Researcher: The target is a bacterial DUF2442 domain-containing protein.

Target sequence: MAAAERRHTRAIAWDHTGDGVVPYRATIDGRVHEIRINDFPAEPLYTLLVDGEEVEDLDDWPVAWTRPATPQALLDKLANAKRT

Starting antibody Fv: VH: DVQLQESGPSLVKPSQTLSLTCSVTGDSITFNAWSWIRKFPGNRLEYMGFVLPFGITNYNPSLKSRISITRDTSKNQYYLDLNSVTTEDTATYYCANGSGEYWGQGTLVTVSA VL: DIVLTQSPATLSVTPGNSVSLSCRASQSISDKLHWYQQKSHESPRLLIKYASTLASGIPSRFSGSGSGTDFTLSINSVETEDFGMYFCQQGKSNPVTFGGGTKLEIK

Predicted starting complex, target first:
């Protein structure tokens, strides 16, 4: 199977990083996976990084991945942006 | 399997607020972008706006004073409110996810006295 | 606003033949161009995303090309279910805009 298809069907449990731009991280097969939130719609909504390298852009959160709680740092950033 | 369905009135009087609901099944709305698009008579499509994860919105500037897109993650629904409608707002209204892969079937809203 | 100009407005084709549909942007949109099909009384259906990436479940007879301002949707060996409206859409800048459409009809 293609590597991306295997990732999308895997039940990955994401942890928070505390960073509003790269809020989610998981270690999978000894490699650090991170999710960056991008400037949608000019960019896809998310980018997956593996060991810091951009691997894949995603428009939608894969159904198999966990639904982590929204990090507070991100909520604070979003609340400030709405005021302007 | 993700499905979207629009619901709301089919007839709205001028100066009223058009209010529509998009019900989403098969996935949580929390981590995706969700949009409203309308199709006017004559096949012209207009992208009205979208709501992002965490409630951030982005609106078509032509509608900015009149539009509100909100969501209720506990009901897995998101909403369109369009204020002060005129007959020029008569259109088929669609909800869709941000990538455009999933669309509702559309609902015709007629604005008439 | 970024204007997308689609041509031709109507394209008549005999099933089995191949066609190309054009979308031109009023300024560069990089690869941020998507293609939709819409048949009568149906919702739009995503065909191509980011100029050339085939959307999930779309037959391989559909393909997209182009970057910057000039984009092409190609249909190799048109089938009867392919007749309908085709729209391009840009996602580069707000507002997101659509082209005026090309009607693909049986010759």
């Amino acid at each position: 199977m293609a590597a991306a298809e295997r990732r999308h069907t895997r039940a990955i449990a994401w942890d928070h990083t505390g960073d509003g731009v790269v809020p989610y991280r998981a270690t999978i097969d000894g490699r650090v996976h991170e999710i960056r939130i991008n400037d949608f719609p000019a960019e896809p909504l998310y980018t997956l990084l593996v060991d810091g390298e951009e691997v894949e852009d995603l428009d939608d959160w894969p159904v198999a991945w966990t639904r982590p709680a929204t990090p507070q740092a991100l909520l604070d950033k979003l609340a400030n942006a709405k005021r302007t | 399997d993700v499905q979207l369905q629009e619901s709301g009135p089919s007839l709205v009087k001028p100066s009223q607020t058009l209010s529509l609901t998009c019900s989403v099944t098969g996935d949580s709305i929390t981590f995706n972008a969700w949009s409203w698009i309308r199709k006017f008579p004559g096949n012209r499509l207009e992208y009205m706006g979208f709501v992002l994860p965490f409630g951030i919105t982005n609106y078509n500037p032509s509608l900015k004073s009149r539009i509100s897109i909100t969501r209720d993650t506990s009901k897995n629904q998101y909403y369109l409110d369009l204020n002060s409608v005129t007959t020029e707002d008569t259109a088929t209204y669609y909800c869709a996810n941000g990538s455009g892969e999933y669309w509702g079937q559309g609902t015709l809203v007629t604005v008439s006295a | 606003d970024i204007v997308l100009t689609q041509s031709p407005a109507t394209l008549s084709v005999t099933p089995g033949n191949s066609v190309s549909l054009s979308c031109r942007a009023s300024q560069s949109i990089s690869d941020k161009l998507h293609w939709y099909q819409q048949k009568s009384h149906e919702s739009p259906r995503l065909l191509i995303k980011y100029a050339s990436t085939l959307a999930s479940g779309i037959p391989s007879r559909f393909s997209g090309s182009g970057s910057g301002t000039d984009f092409t949707l190609s249909i190799n060996s048109v089938e009867t279910e392919d007749f309908g409206m085709y729209f391009c859409q840009q996602g580069k800048s707000n507002p997101v805009t659509f082209g005026g459409g090309t009607k693909l009809e049986i010759k």

Modeller: All structures and changes in binding here are predicted, not measured.

Researcher: Numbering each chain sequentially, what about heavy-chain F to D at position 31 with E to V at position 101?

Modeller: This mutant is predicted to bind much better and becomes the baseline. In CDR-H1, F31 lies against the target's Y24, W61, R67 and P68. Aspartate keeps the backbone hydrogen bond to target Y46, adds one to W61 and forms a salt bridge with R67. In CDR-H3, valine removes a negative charge near target D60. Both swaps make electrostatic sense, but their shares cannot be separated here.

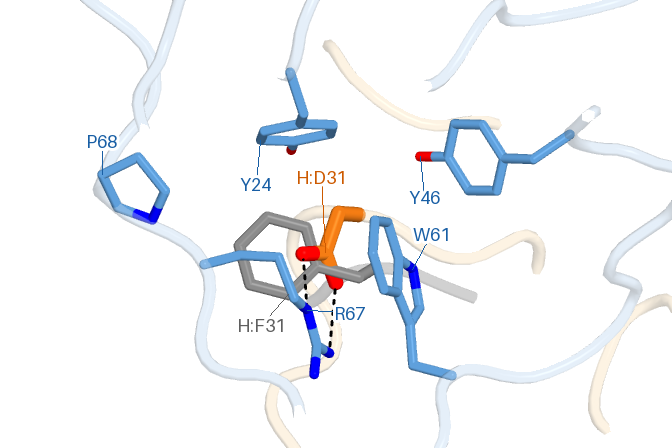
Heavy-chain F to D at position 31, with the old side chain gray, the new one orange and target Y24, Y46, W61, R67 and P68 blue. Dashes in these pictures mark polar contacts in a single prediction; some don't hold up in repeat predictions, and the text doesn't count them.

Researcher: And heavy-chain A to I at position 33 with G to A at position 55?

Modeller: The predicted effect is strongly negative. Isoleucine keeps alanine's contact with target F40 and reaches L45, while position 55 loses its backbone hydrogen bond to target K82. Crowding at 33 or lost flexibility at 55 could be responsible.

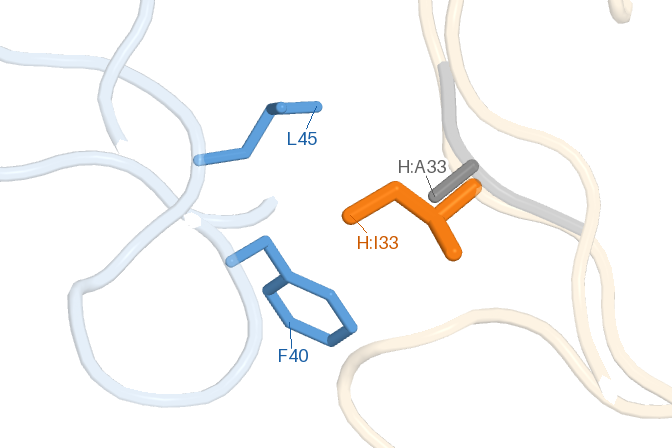
Heavy-chain A to I at position 33, with target F40 and L45.

Researcher: What does heavy-chain P to L at position 53 do?

Modeller: It is expected to hurt. Leucine touches target I37 and L45, as proline does, and adds Y46, so the contacts don't explain the loss. Proline may help hold CDR-H2 in shape.

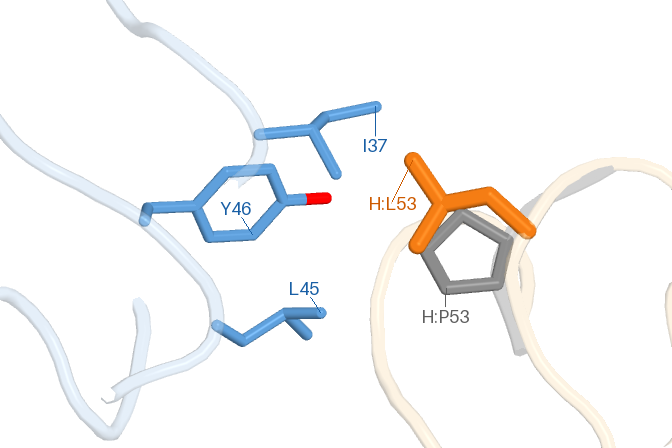
Heavy-chain P to L at position 53, with target I37, L45 and Y46.

Researcher: How about heavy-chain N to V at position 32 with P to Y at position 53?

Modeller: That mutant is predicted to bind far worse. In the baseline, N32 only grazes target L45, D59 and W61, and P53 sits against I37 and L45. The mutant has no reliable placement on the target, so its contacts cannot be interpreted.

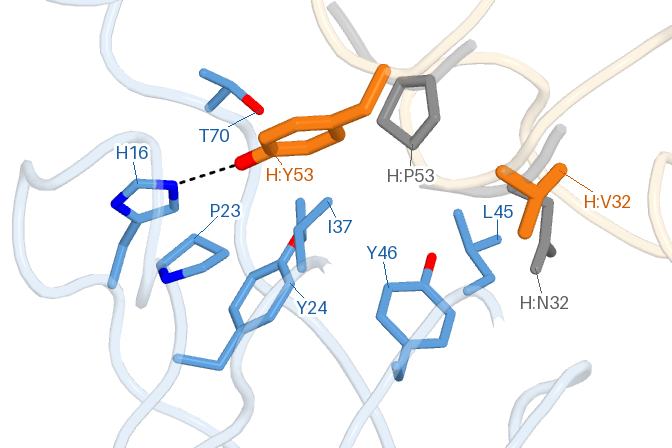
Heavy-chain N to V at position 32 and P to Y at position 53, with target residues including I37, L45 and Y46.

Researcher: In CDR-H3, what about heavy-chain S to F at position 99?

Modeller: The predicted effect is negative. Serine touches target D59 and hydrogen-bonds to D60. Phenylalanine meets target F40 instead, and heavy-chain N97 also loses its bond to D60. A hydrophobic contact seems poor compensation for those polar links.

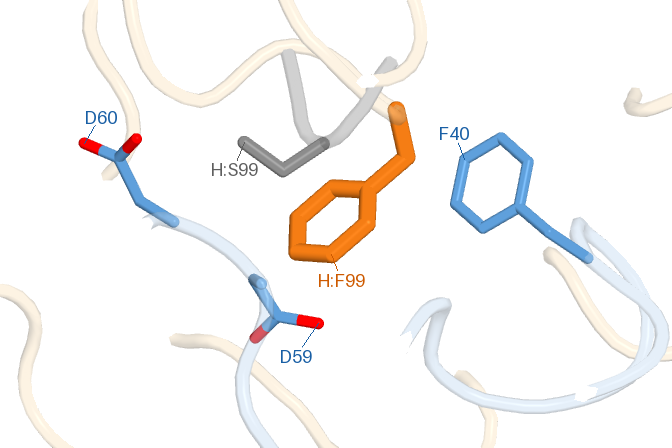
Heavy-chain S to F at position 99, with target F40, D59 and D60.

Researcher: And heavy-chain N to E at position 32 with P to F at position 53?

Modeller: The pair is expected to hurt badly. Again the binding arrangement is too uncertain to read. Both mutants with an aromatic ring at 53 behave this way, but both also replace heavy-chain N32.

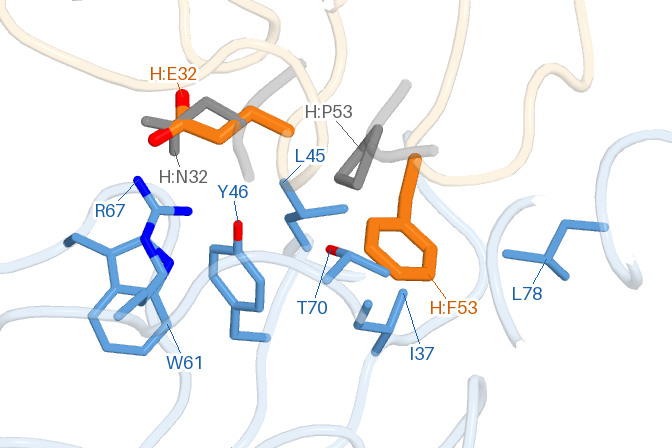
Heavy-chain N to E at position 32 and P to F at position 53, with target residues including I37, L45, W61 and R67.

Researcher: What happens with heavy-chain F to I at position 50 and G to Y at position 98?

Modeller: It is predicted to bind much worse. Isoleucine keeps target F40 but loses P41. Where glycine only brushes F40, tyrosine contacts target F40, L45, Y46 and D59. Meanwhile heavy-chain D31 loses target W61 and heavy-chain A33 loses F40, suggesting that the added bulk displaces its neighbours.

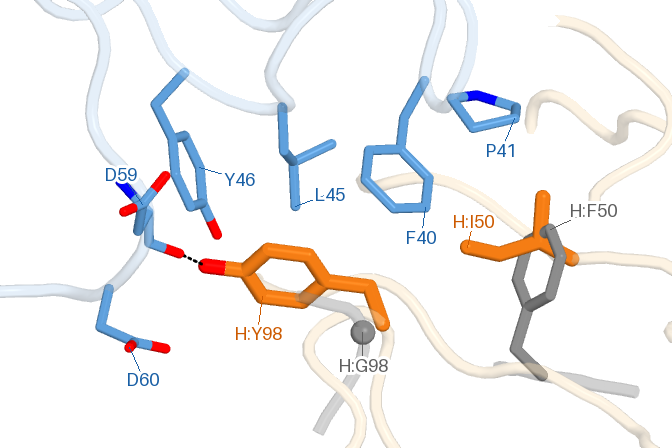
Heavy-chain F to I at position 50 and G to Y at position 98, with target F40, P41, L45, Y46 and D59.

Researcher: What about heavy-chain N to D at position 32 alone?

Modeller: The predicted effect is large and negative. Asparagine makes only light contact, but the similarly sized aspartate puts a negative charge near target D60. Repulsion is the likely cost.

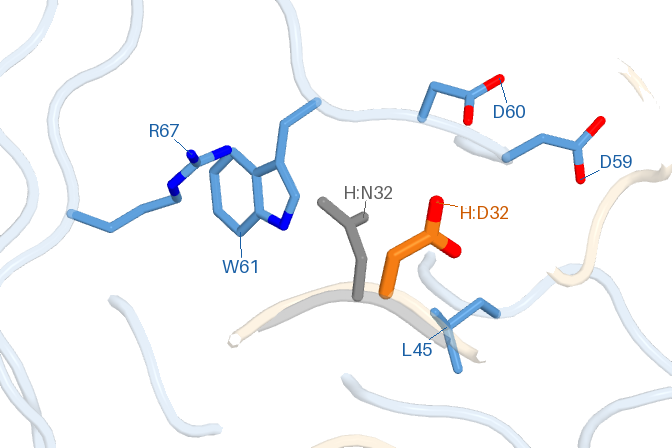
Heavy-chain N to D at position 32, with target L45, D59, D60 and W61.

Researcher: And heavy-chain D to P at position 31?

Modeller: That swap is expected to hurt. Proline still touches target W61 and R67 and keeps the backbone bond to Y46. However, it loses the backbone bond to W61 and the salt bridge to R67, and heavy-chain D27 loses its own bridge to R67. Those polar links probably matter.

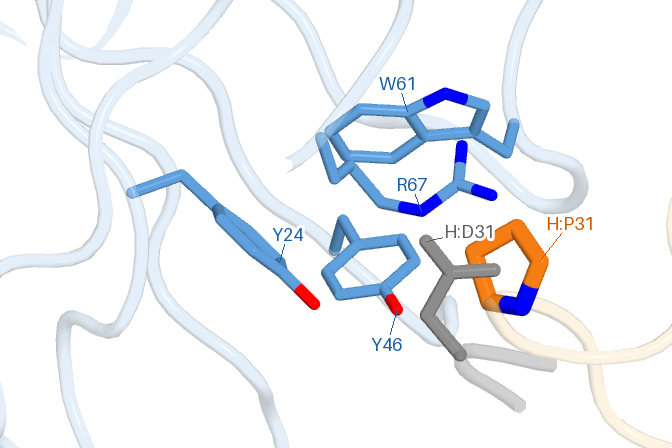
Heavy-chain D to P at position 31, with target Y24, Y46, W61 and R67.

Researcher: How does heavy-chain D to N at position 27 fare?

Modeller: Predicted binding is about the same, so the baseline stays. Asparagine trades the salt bridge to target R67 for a hydrogen bond to the W61 backbone and contact with V63. This bridge appears replaceable.

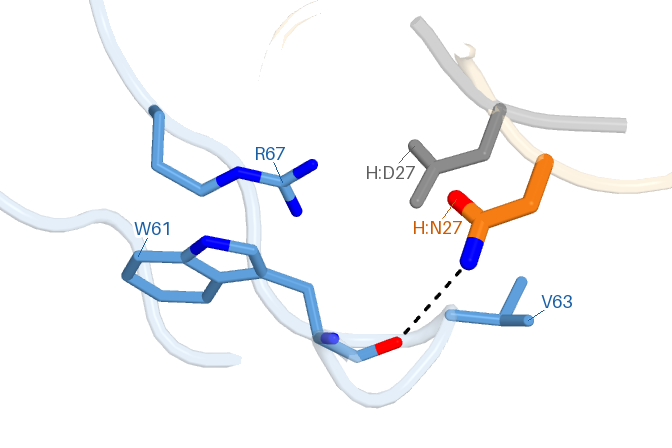
Heavy-chain D to N at position 27, with target W61, V63 and R67.

Researcher: In CDR-H2, what about heavy-chain F to Y at position 54?

Modeller: It is predicted to bind better, and the swap joins the baseline. Phenylalanine rests on target P23, T70 and L78. Tyrosine keeps T70 and L78, trades P23 for G20 and L74, and hydrogen-bonds to the G20 backbone. The ring suits the helical leucines, while the hydroxyl probably anchors it to the nearby loop.

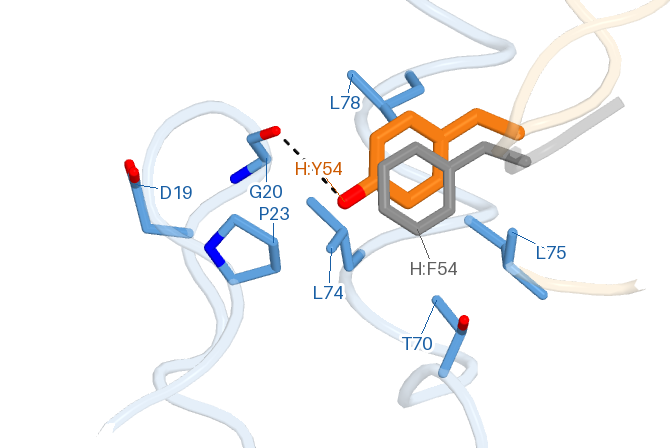
Heavy-chain F to Y at position 54, with target G20, P23, T70, L74 and L78.

Researcher: Suppose we take heavy-chain D to F at position 31 and Y to F at position 54?

Modeller: The predicted effect is heavily negative. These swaps restore both starting phenylalanines. Position 31 loses its salt bridge to target R67 and hydrogen bonds to Y24 and W61, while 54 loses the bond to G20. Both sites seem to want more than hydrophobic contact.

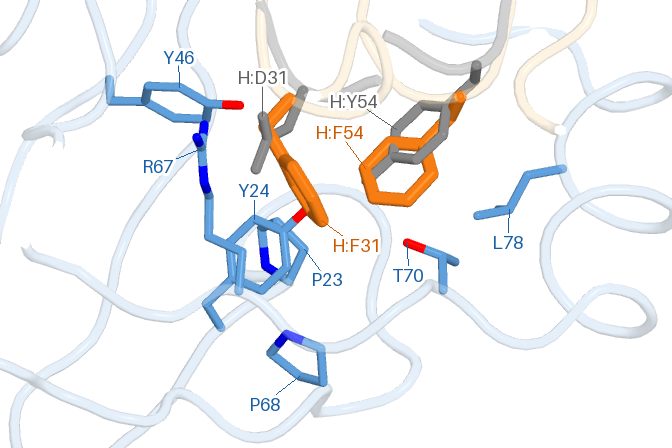
Heavy-chain D to F at position 31 and Y to F at position 54, with target Y24, R67, T70 and L78.

Researcher: And heavy-chain D to Q at position 31 with G to N at position 98?

Modeller: Together they are expected to hurt greatly. Glutamine hydrogen-bonds to target Y24 and R67, but forms no salt bridge and loses W61. Asparagine reaches target F40, L45 and the D59 backbone, while heavy-chain Y54 loses its bond to G20. Either swap could carry the cost.

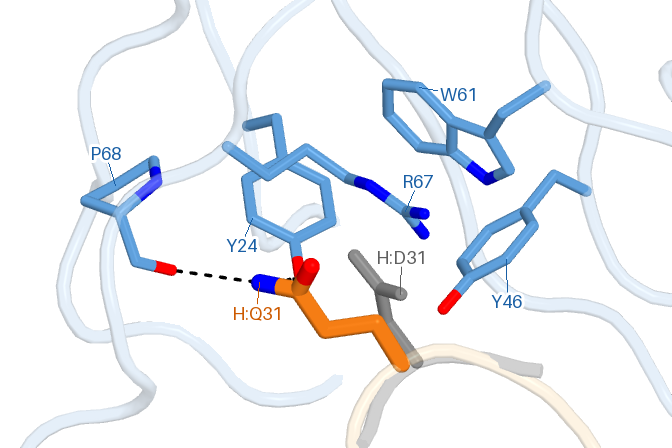
Heavy-chain D to Q at position 31, with target Y24, Y46, W61, R67 and P68.

Researcher: What about heavy-chain G to D at position 98 with light-chain K to R at position 49?

Modeller: This mutant is predicted to bind far worse. Arginine, in the framework, preserves lysine's salt bridge to target D59. Aspartate presses on target F40 and brings a like charge near D60, and heavy-chain Y54 again loses its G20 bond. Position 98 is the likelier cause, though it never changes alone.

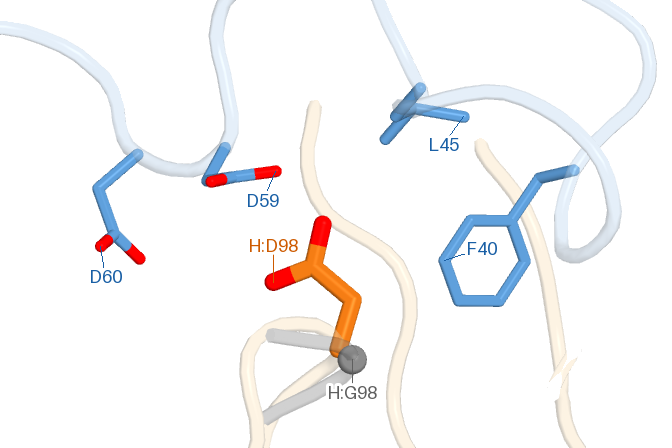
Heavy-chain G to D at position 98, with target F40, L45, D59 and D60.

Researcher: How about heavy-chain T to E at position 30 with light-chain Y to R at position 50?

Modeller: The pair is expected to help, and both swaps enter the baseline. Threonine scarcely reaches target T70, whereas glutamate lies against A69 and T70 and hydrogen-bonds to T70's side chain and backbone. In CDR-L2, arginine gives up tyrosine's contact with target P44 but replaces a hydrogen bond to D59 with a salt bridge. Either or both could explain the gain.

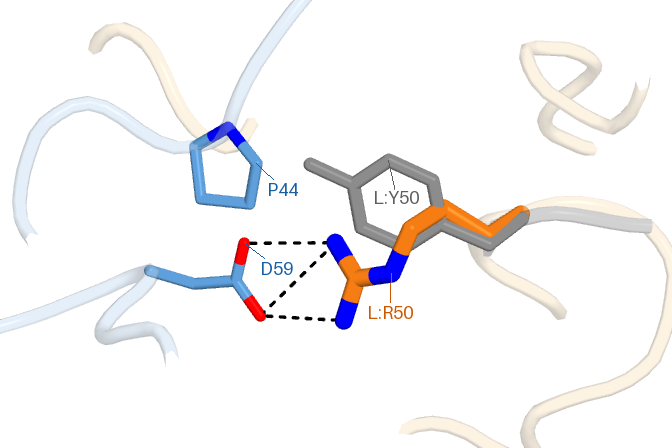
Light-chain Y to R at position 50, with target P44 and D59.

Researcher: And heavy-chain D to V at position 31 with S to K at position 99?

Modeller: Predicted binding is much worse, and no dependable structure emerges. The swaps remove the aspartate that pairs with target R67 and the serine that bonds to D60, but what replaces those contacts is unknown.

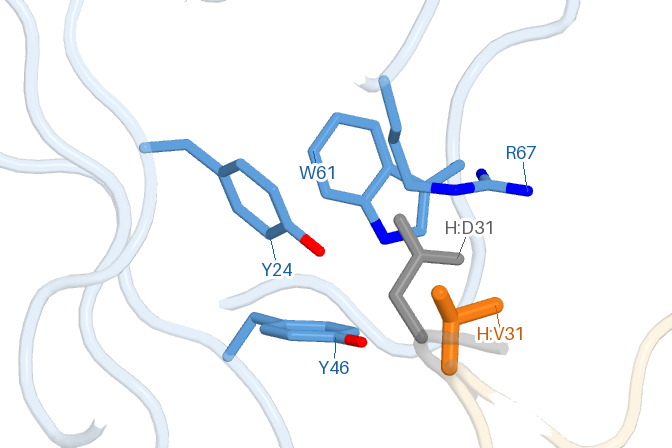
Heavy-chain D to V at position 31, with target Y24, Y46, W61 and R67.

Researcher: What about heavy-chain N to K at position 32 with S to I at position 99?

Modeller: The predicted effect is negative. Lysine packs against target W61 but brings positive charge near R67. Isoleucine, like phenylalanine earlier, meets target F40, and both heavy-chain 99 and N97 lose their bonds to D60. Position 32 seems awkward for either charge, with D60 and R67 both within reach.

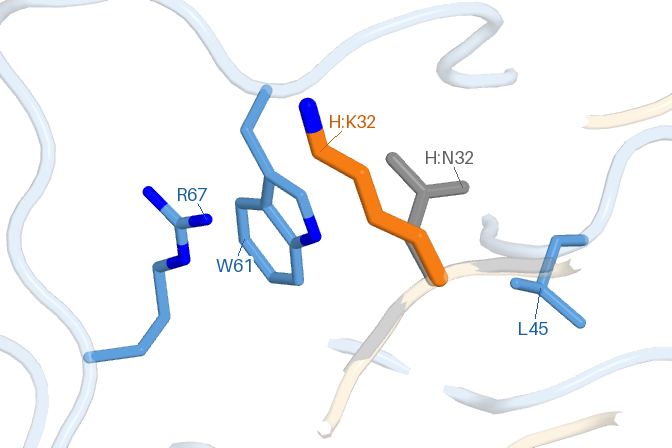
Heavy-chain N to K at position 32, with target L45, W61 and R67.

Researcher: And light-chain L to R at position 54 with K to E at position 92?

Modeller: Predicted binding is essentially unchanged, and neither swap is kept. Position 54 has no consistent target contact with either residue, and 92 only skims target A42. Both seem too peripheral for their charges to matter much.

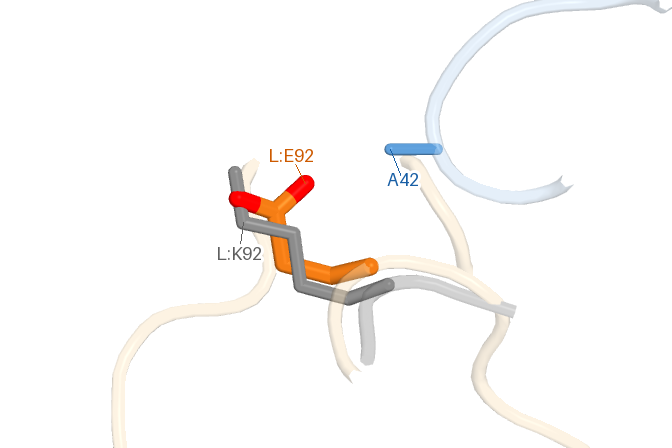
Light-chain K to E at position 92, with target A42.

Researcher: Which design comes out best overall?

Modeller: The one with heavy-chain E30, D31, Y54 and V101 and light-chain R50. It is predicted to bind far better than the start, with a confidently modelled interface.

Its sequence: VH: DVQLQESGPSLVKPSQTLSLTCSVTGDSIEDNAWSWIRKFPGNRLEYMGFVLPYGITNYNPSLKSRISITRDTSKNQYYLDLNSVTTEDTATYYCANGSGVYWGQGTLVTVSA VL: DIVLTQSPATLSVTPGNSVSLSCRASQSISDKLHWYQQKSHESPRLLIKRASTLASGIPSRFSGSGSGTDFTLSINSVETEDFGMYFCQQGKSNPVTFGGGTKLEIK

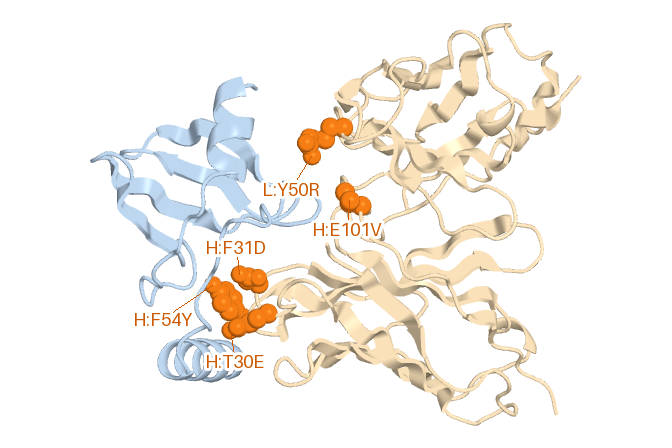
The final complex, with the target pale blue, the binder pale orange and side chains that differ from the start as orange spheres.

Researcher: What does this target want from a binder?

Modeller: The predictions favor matching its charged patches. Heavy-chain D31 pairs with target R67 and hydrogen-bonds to Y24, Y46 and W61. Target D59 takes positive partners, light-chain K49 and R50, while D60 takes small hydrogen-bonding ones, heavy-chain N97 and S99.

Elsewhere, they favor heavy-chain Y54 against target L74 and L78 with its hydroxyl at G20, and keeping heavy-chain P53 against target I37 and L45. Heavy-chain A33, F50 and L52 cover target F40, and heavy-chain E30 offers hydrogen bonds to target T70, although their individual contributions are not isolated.

They disfavor negative charge near target D60. On the heavy chain, they also disfavor charge at 32, hydrophobic residues at 99 and, less certainly, anything larger at 33 or 98. Extra contacts are not expected to help when they come at the cost of these hydrogen bonds and salt bridges.